Interviewer: The target is a UPF0033 domain-containing protein: MDISVTKSIDERGEVCPVPDVDAKRALAKMNSGDILEVLIDYPLSKERIPANATKDGHEVLAIEETGTSEWRILIKVK

The starting nanobody, numbered sequentially along its chain, is: EVQLVESGGGLVQPGGSLRLSCAASGFTFSDYAMSWVRQAPGKGLEWIGRIYTKGRIDYNPSLKSLVTISRDNSKNTLYLQMNSLRAEDTATYYCARNLFLLGGGVSSSGSYWGQGTTVTVSS

In silico complex, binder last:
């Protein structure tokens, strides 16, 4: 993977709405072109975070399984 | 300007302990995950671990029994406690902002790094 990550937040162990809120807040503080990594282990976050990021105009670059019931989401800031 | 300055390296006897510090400036330290990486003489970079803003820590499994990572956001400082040191732990130790682990390797692309502090484990 050739993507350079600007900031990483760890949302493993968190459930709705915390991962969604934290991702949205992080993206709002970042500059256009920055890349956020979000680490999650709650299945609904896998669907909601990408959907909300896309609605806000950001680009979801990847959703990758990193372990049993663990994922990383990579988001490029608009 | 982003600056990371490691300190606390030196000569230590086998079985000994050492605590390294990394002083950060030029950015909001509490907003970033932070990593420790080391490079033994003649070897490639070896990731030690990453501590996240909420305090969770991911460690390199082969080093987990040797090291403890911590941070003090009020002092903008990252720490590495090393115990039961062996000669093979001789290396230059670096701190890095957010360092992204790629497939078991270490990527320096887009990361800010310190200049390193050297640890020598020797009789």
């Amino acid at each position: 993977m050739d993507i350079s990550v600007t900031k990483s937040i760890d949302e493993r162990g968190e459930v709705c709405p915390v991962p969604d809120v934290d991702a949205k807040r992080a993206l709002a503080k970042m500059n256009s072109g920055d890349i956020l990594e979000v680490l999650i282990d709650y299945p609904l976050s896998k669907e909601r975070i990408p959907a909300n990021a896309t609605k806000d105009g950001h680009e979801v670059l990847a959703i990758e399984e990193t372990g049993t019931s663990e994922w990383r989401i990579l988001i490029k800031v608009k | 300007e982003v600056q990371l300055v490691e300190s606390g390296g030196g000569l230590v006897q086998p079985g000994g302990s050492l605590r390294l510090s990394c002083a950060a400036s030029g950015f909001t330290f509490s907003d970033y995950a932070m990593s420790w990486v080391r490079q033994a003489p003649g070897k490639g970079l070896e990731w030690i671990g990453r501590i996240y803003t909420k305090g969770r820590i991911d460690y390199n499994p082969s080093l987990k029994s040797l090291v403890t990572i911590s941070r003090d956001n009020s002092k903008n400082t990252l720490y590495l406690q090393m115990n039961s040191l062996r000669a093979e732990d001789t290396a230059t130790y670096y701190c890095a902002r957010n360092l992204f682990l790629l497939g078991g390797g270490v990527s320096s692309s887009g990361s800010y790094w310190g200049q390193g502090t050297t640890v020598t484990v020797s009789s």

Designer: Every structure and outcome here comes from prediction rather than measurement.

Interviewer: Would the variant with D31Y and Y32Q be a stronger or a weaker candidate for binding the target?

Designer: Much weaker, the prediction suggests. In the binder's CDR1, Tyr32 rests against target Lys7, while Asp31 only grazes target Lys7 and Lys29. The candidate has no reliable placement on the target. Losing an aromatic surface against the lysine's carbon chain may matter, but the two mutations can't be judged separately.

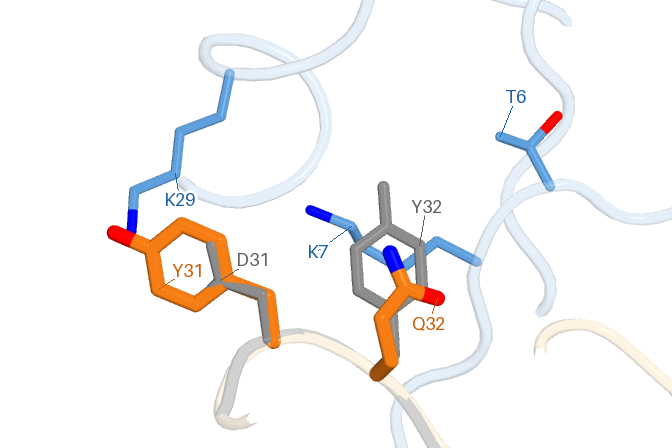
D31Y and Y32Q overlaid on the earlier pose near target Thr6, Lys7 and Lys29, with old side chains gray, new ones orange and target residues blue. These views use one predicted model apiece and draw its polar contacts as dashes; the text goes by what most predictions agree on, which may be fewer bonds.

Interviewer: Is the interaction with the target likely to be reinforced by D58Y?

Designer: No, it is predicted to be badly undermined. Asp58 in CDR2 forms a salt bridge with target Arg12, and with tyrosine there, no convincing complex emerges. A neutral ring can't replace that charge pairing, which probably explains the loss.

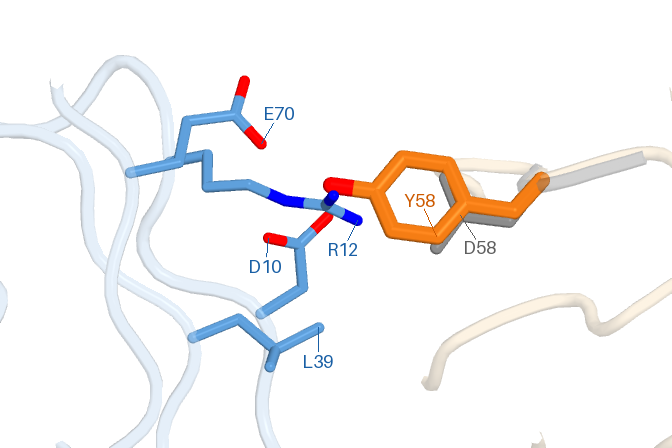
D58Y overlaid on the earlier pose, beside target Asp10, Arg12, Leu39 and Glu70.

Interviewer: Tighter or looser binding after R50E?

Designer: Far looser, as modelled. Arg50 in CDR2 makes a salt bridge with target Glu37. The candidate's position is uncertain, but reversing the charge would put two acidic groups together, plausibly turning attraction into repulsion.

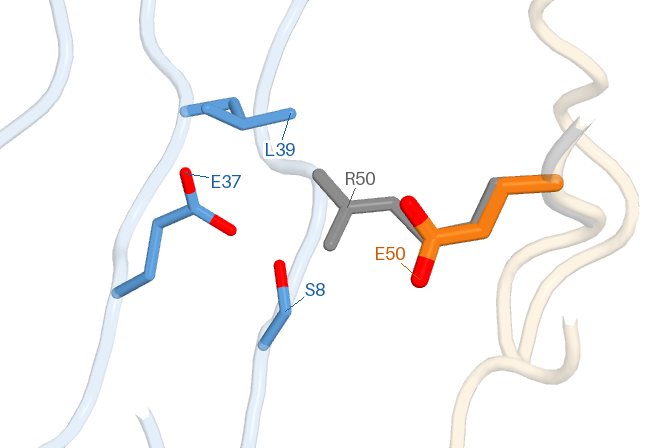
R50E overlaid on the earlier pose, with target Ser8, Glu37 and Leu39.

Interviewer: So if I introduce Y32F and G110S, does binding go down?

Designer: Yes, predicted binding drops steeply. Binder Tyr32 loses its hydroxyl beside target Lys7, and Gly110 in CDR3, which brushes target Ser4, gains a side chain. No dependable binding arrangement results. The cause could be the missing hydroxyl, reduced backbone freedom or both.

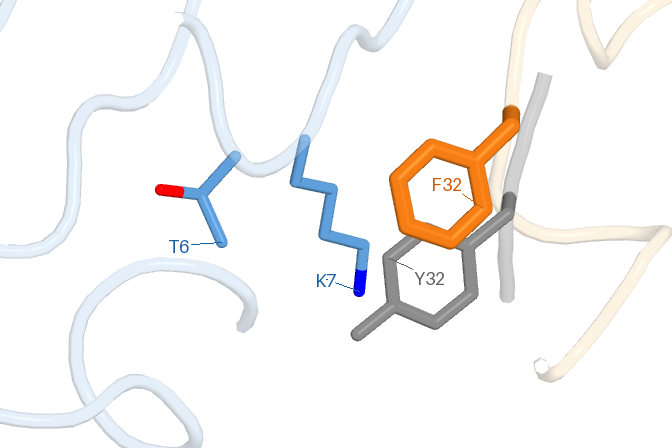
Y32F beside target Thr6 and Lys7.

Interviewer: Would R56W make a stronger or a weaker candidate?

Designer: A much weaker one, by prediction. Arg56 in CDR2 lies against target Asp10 and Arg12. Removing a positive charge so near Arg12 might look helpful, yet the tryptophan candidate can't be placed with confidence. Attraction to Asp10 may outweigh that repulsion, or the broad ring may not fit.

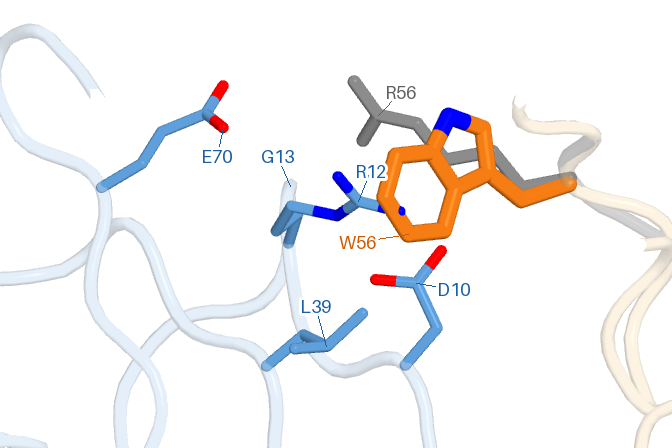
R56W overlaid on the earlier pose, near target Asp10, Arg12, Gly13 and Leu39.

Interviewer: Is N98D likely to reinforce the interaction?

Designer: No, it is expected to undermine it severely. Asn98 in CDR3 hydrogen bonds to the backbone of target Val5 and Ser8 and leans on Lys7. Aspartate has nearly the same shape but lacks the amide's hydrogen bond donor, which may be why no clear complex appears. The starting design remains the running best.

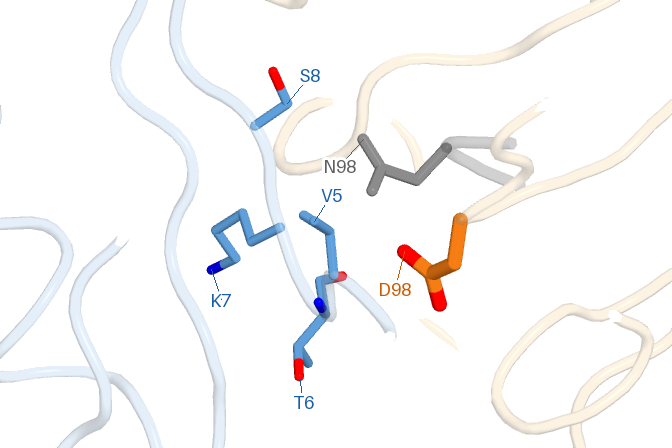
N98D overlaid on the earlier pose, along target Val5, Thr6, Lys7 and Ser8.

Interviewer: Tighter or looser after L102Y?

Designer: Tighter, in the prediction. Leu102 in CDR3 contacts target Met1, at the very end of the chain. Tyrosine instead settles against target Ile3, Glu64 and Leu74. Its larger ring seems to reach a broader, partly hydrophobic patch that anchors the loop better. L102Y is carried forward into the running best.

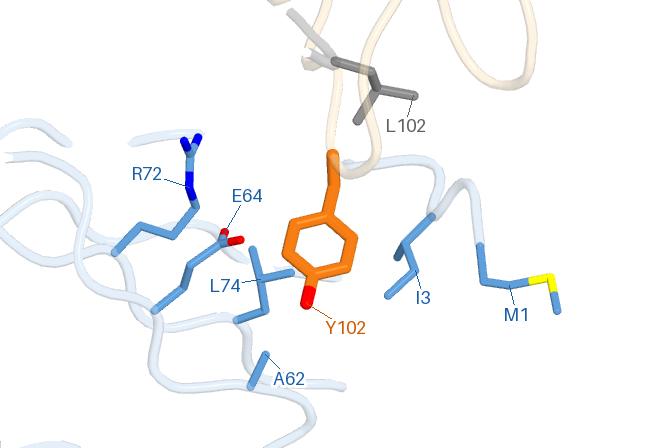
L102Y with the old binder overlaid on the new pose, near target Met1, Ile3, Glu64 and Leu74.

Interviewer: If I add K54H and D58F, does binding go down?

Designer: Yes, computed binding falls a long way. In CDR2, Lys54 forms salt bridges with target Glu11, Glu14 and Asp22, and Asp58 pairs with target Arg12. Histidine is mostly neutral and phenylalanine is uncharged, so both pairings are presumably lost, though the new pose is unreliable. The effect of K54H alone is unknown.

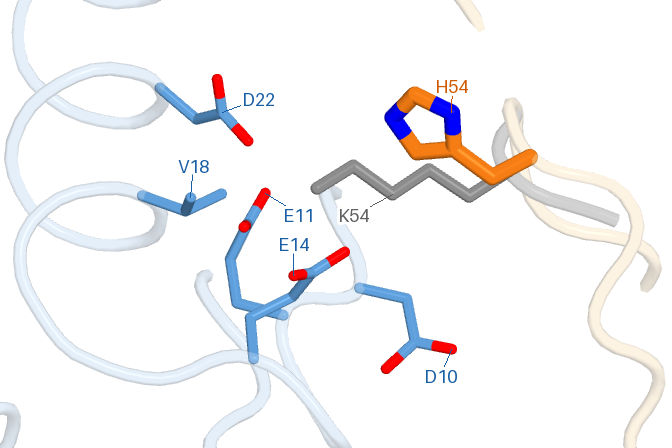
K54H overlaid on the earlier pose, among target Glu11, Glu14, Val18 and Asp22.

Interviewer: Would L101V with S111N be a stronger or a weaker candidate?

Designer: Stronger, it seems from the modelling. Neither original CDR3 residue keeps a steady hold on the target. Now Val101 sits against target Asp2, and Asn111 lightly touches target Ser4 and Val5. Backbone hydrogen bonds also appear, linking binder Phe100 to target Val5, binder Tyr102 to target Ile3, and binder Gly104 to target Asp2. Valine favors an extended backbone, which might help align the chains, but neither mutation can take sole credit. Both join the running best.

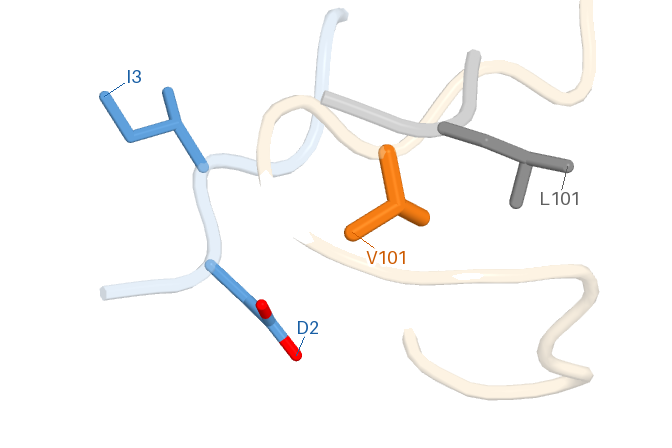
L101V beside target Asp2 and Ile3.

Interviewer: Is the interaction likely to be reinforced by Y52W?

Designer: No, the prediction has it greatly undermined. Tyr52 in CDR2 rests on target Asp10 and Leu39. With tryptophan, the binder finds no trustworthy position, perhaps because the double ring is too bulky for that space.

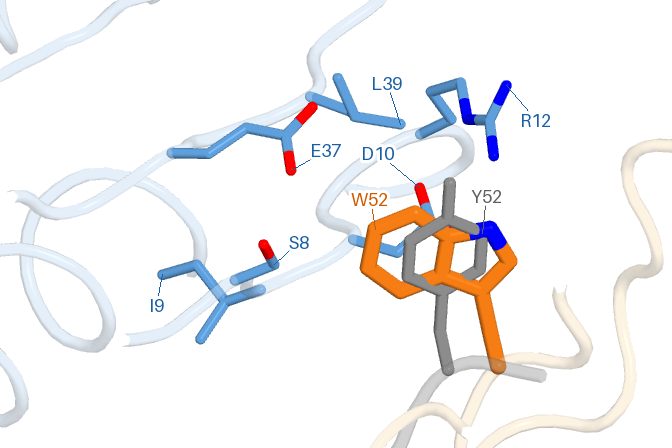
Y52W with target Ser8, Asp10, Arg12, Glu37 and Leu39.

Interviewer: Tighter or looser binding after Y52F?

Designer: Tighter, as computed. Binder Phe52 meets the same target residues as tyrosine, Asp10 and Leu39, so the contacts don't explain the gain. Possibly the ring does the useful packing while the hydroxyl is costly to bury. Y52F goes into the running best.

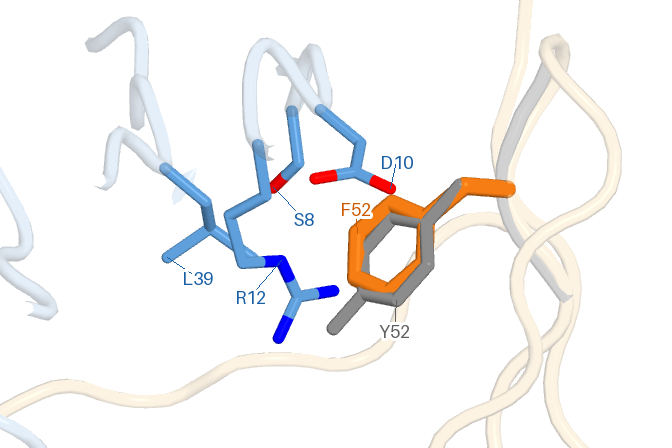
Y52F with target Ser8, Asp10, Arg12 and Leu39.

Interviewer: So if I now introduce Y102L, does binding go down?

Designer: Yes, it is predicted to drop sharply. Binder Tyr102 lies against target Ile3, Ala62, Glu64 and Leu74 and shares a backbone hydrogen bond with Ile3. Leucine keeps no consistent contact, and the bond from binder Gly104 to target Asp2 goes too. The tyrosine side chain appears to help hold the neighboring backbone in place.

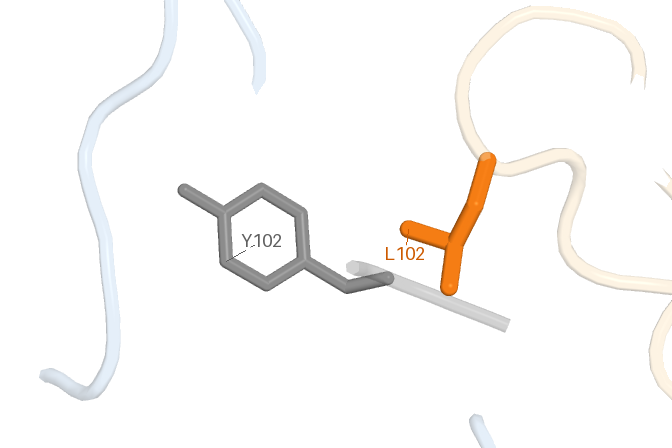
Y102L with the old binder overlaid on the new pose and no target residue near enough to draw.

Interviewer: Would the D31K variant be a stronger or a weaker candidate?

Designer: Far weaker, according to the prediction, with no well-defined complex. Binder Asp31 only skims target Lys7 and Lys29, so direct contact hardly explains so large an effect. Charges act at a distance, though, and another lysine near those two could be repelled.

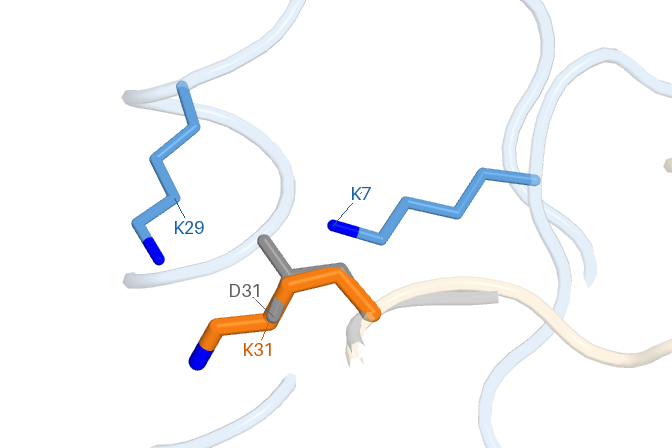
D31K overlaid on the earlier pose, near target Lys7 and Lys29.

Interviewer: Is F52L likely to reinforce the interaction?

Designer: No, the modelled interaction is heavily undermined. Binder Phe52 covers target Asp10 and Leu39, whereas the leucine candidate has no secure placement. Hydrophobicity alone seems insufficient. Taken with tyrosine and tryptophan, this suggests the site prefers a single flat ring, ideally without a polar tip.

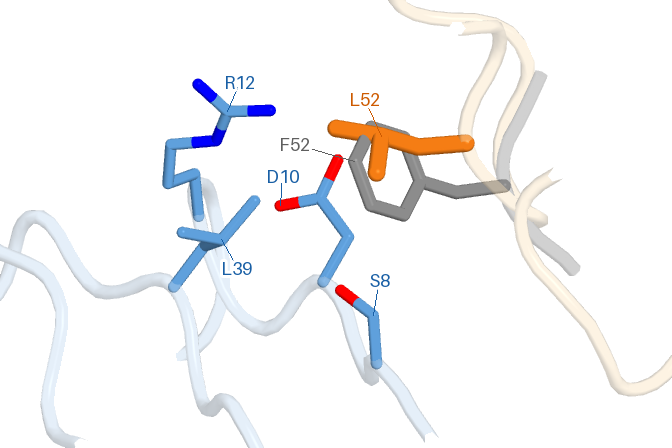
F52L with target Ser8, Asp10, Arg12 and Leu39.

Interviewer: Tighter or looser after V101L and Y102L together?

Designer: Much looser, by prediction. Binder residue 101 loses its contact with target Asp2, and Leu102 only brushes target Met1 and Glu64 instead of filling tyrosine's patch. The backbone bonds from binder Phe100 and Gly104 also disappear. Y102L is very damaging alone, so this says little about V101L.

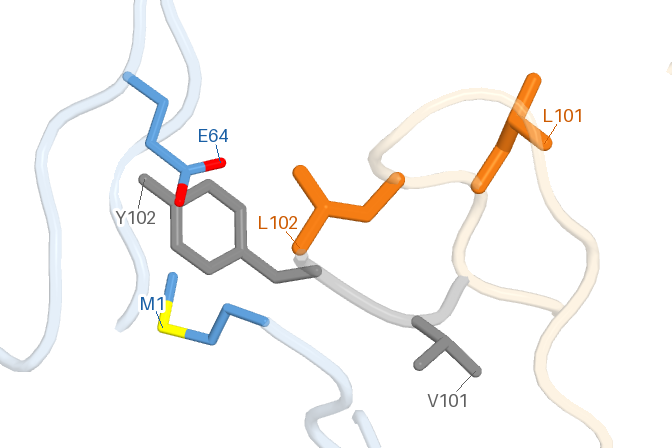
V101L and Y102L with the old binder overlaid on the new pose, near target Met1 and Glu64.

Interviewer: If I introduce G103K, does binding go down?

Designer: Yes, expected binding drops a great deal. Gly103 in CDR3 has only glancing contact with target Asp2, and lysine has equally little with target Glu64. The losses are next door: binder Phe100 and Tyr102 give up their backbone bonds to target Val5 and Ile3, and binder Val101 leaves Asp2. Glycine probably permits a loop shape that a side chain disrupts.

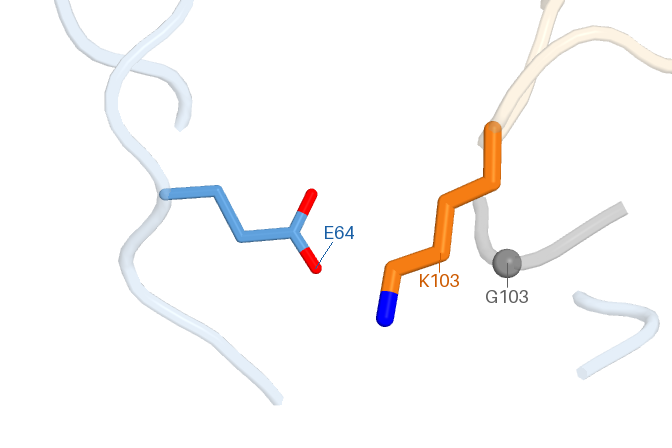
G103K with the old binder overlaid on the new pose, near target Glu64.

Interviewer: Would F100W with Y102F make a stronger or a weaker candidate?

Designer: Much weaker, as modelled. Binder Phe100 nestles against target Val5, Glu37 and Arg72, but tryptophan scarcely reaches Arg72. Binder Phe102 keeps only target Glu64 from tyrosine's patch, and binder Gly104 loses its bond to target Asp2. Binder Asn98 gains a hydrogen bond to target Val5, and binder Arg50 is no longer close to the like-charged target Arg72, but these don't compensate. Extra bulk at 100 or the missing hydroxyl at 102 could be responsible.

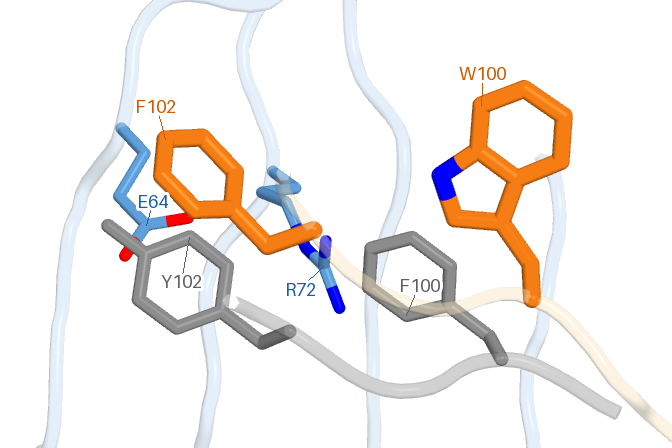
F100W and Y102F with the old binder overlaid on the new pose, near target Glu64 and Arg72.

Interviewer: Is the interaction likely to be reinforced by Y32F and G103S?

Designer: No, it is predicted to be strongly undermined. Binder Phe32 still rests on target Lys7, while Ser103 loses glycine's faint contact with target Asp2. As with G103K, the backbone bonds of binder Phe100 and Tyr102 vanish, along with the packing of Val101. That resemblance points toward position 103, although Y32F may contribute.

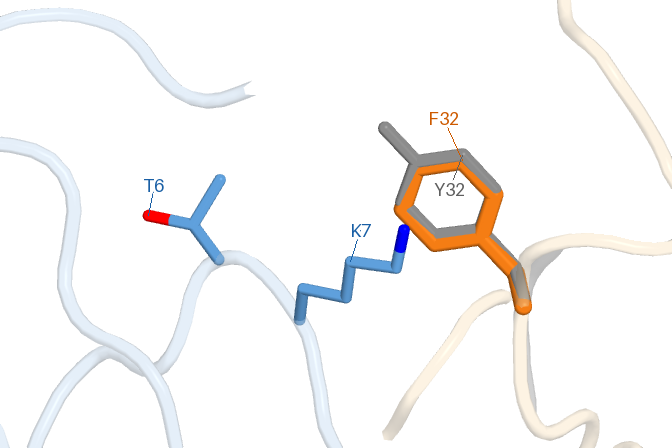
Y32F next to target Thr6 and Lys7.

Interviewer: Which design is best overall?

Designer: The one carrying Y52F, L101V, L102Y and S111N. It has a confidently modelled interface and is predicted to bind far better than the start. Its sequence is: EVQLVESGGGLVQPGGSLRLSCAASGFTFSDYAMSWVRQAPGKGLEWIGRIFTKGRIDYNPSLKSLVTISRDNSKNTLYLQMNSLRAEDTATYYCARNLFVYGGGVSSSGNYWGQGTTVTVSS

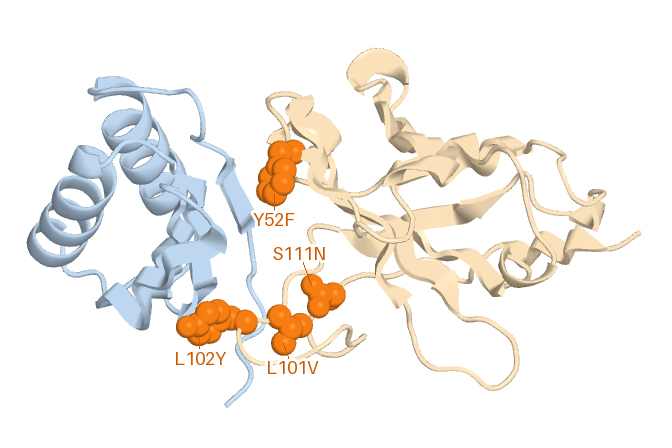
The whole final complex, with the target pale blue, the binder pale orange and side chains that differ from the start as orange spheres.

Interviewer: What does this target want from a binder?

Designer: In CDR2, the predictions favor matched charges: Arg50 for target Glu37, Lys54 for target Glu11, Glu14 and Asp22, Arg56 for target Asp10, and Asp58 for target Arg12. Amid these, phenylalanine is the preferred residue of those tried at 52, against target Asp10 and Leu39.

In CDR3, they favor a loop that hydrogen bonds along the target's N-terminal stretch, through the Asn98 amide and the backbones of Phe100, Tyr102, Gly104 and Ser109. Phe100 sets a ring against target Val5, Glu37 and Arg72, and Tyr102 does so against target Ile3, Ala62, Glu64 and Leu74. Binder Val101 and Asn111 are favored as a pair.

They argue against reversing the CDR2 charges or trading them for aromatic rings, and against an acid at binder position 98, tryptophan or leucine at 52, and leucine at 102. They also favor keeping Asp31 and Gly103, despite how little those touch the target. Tyr32 against target Lys7 is the safer choice, though it is never changed alone.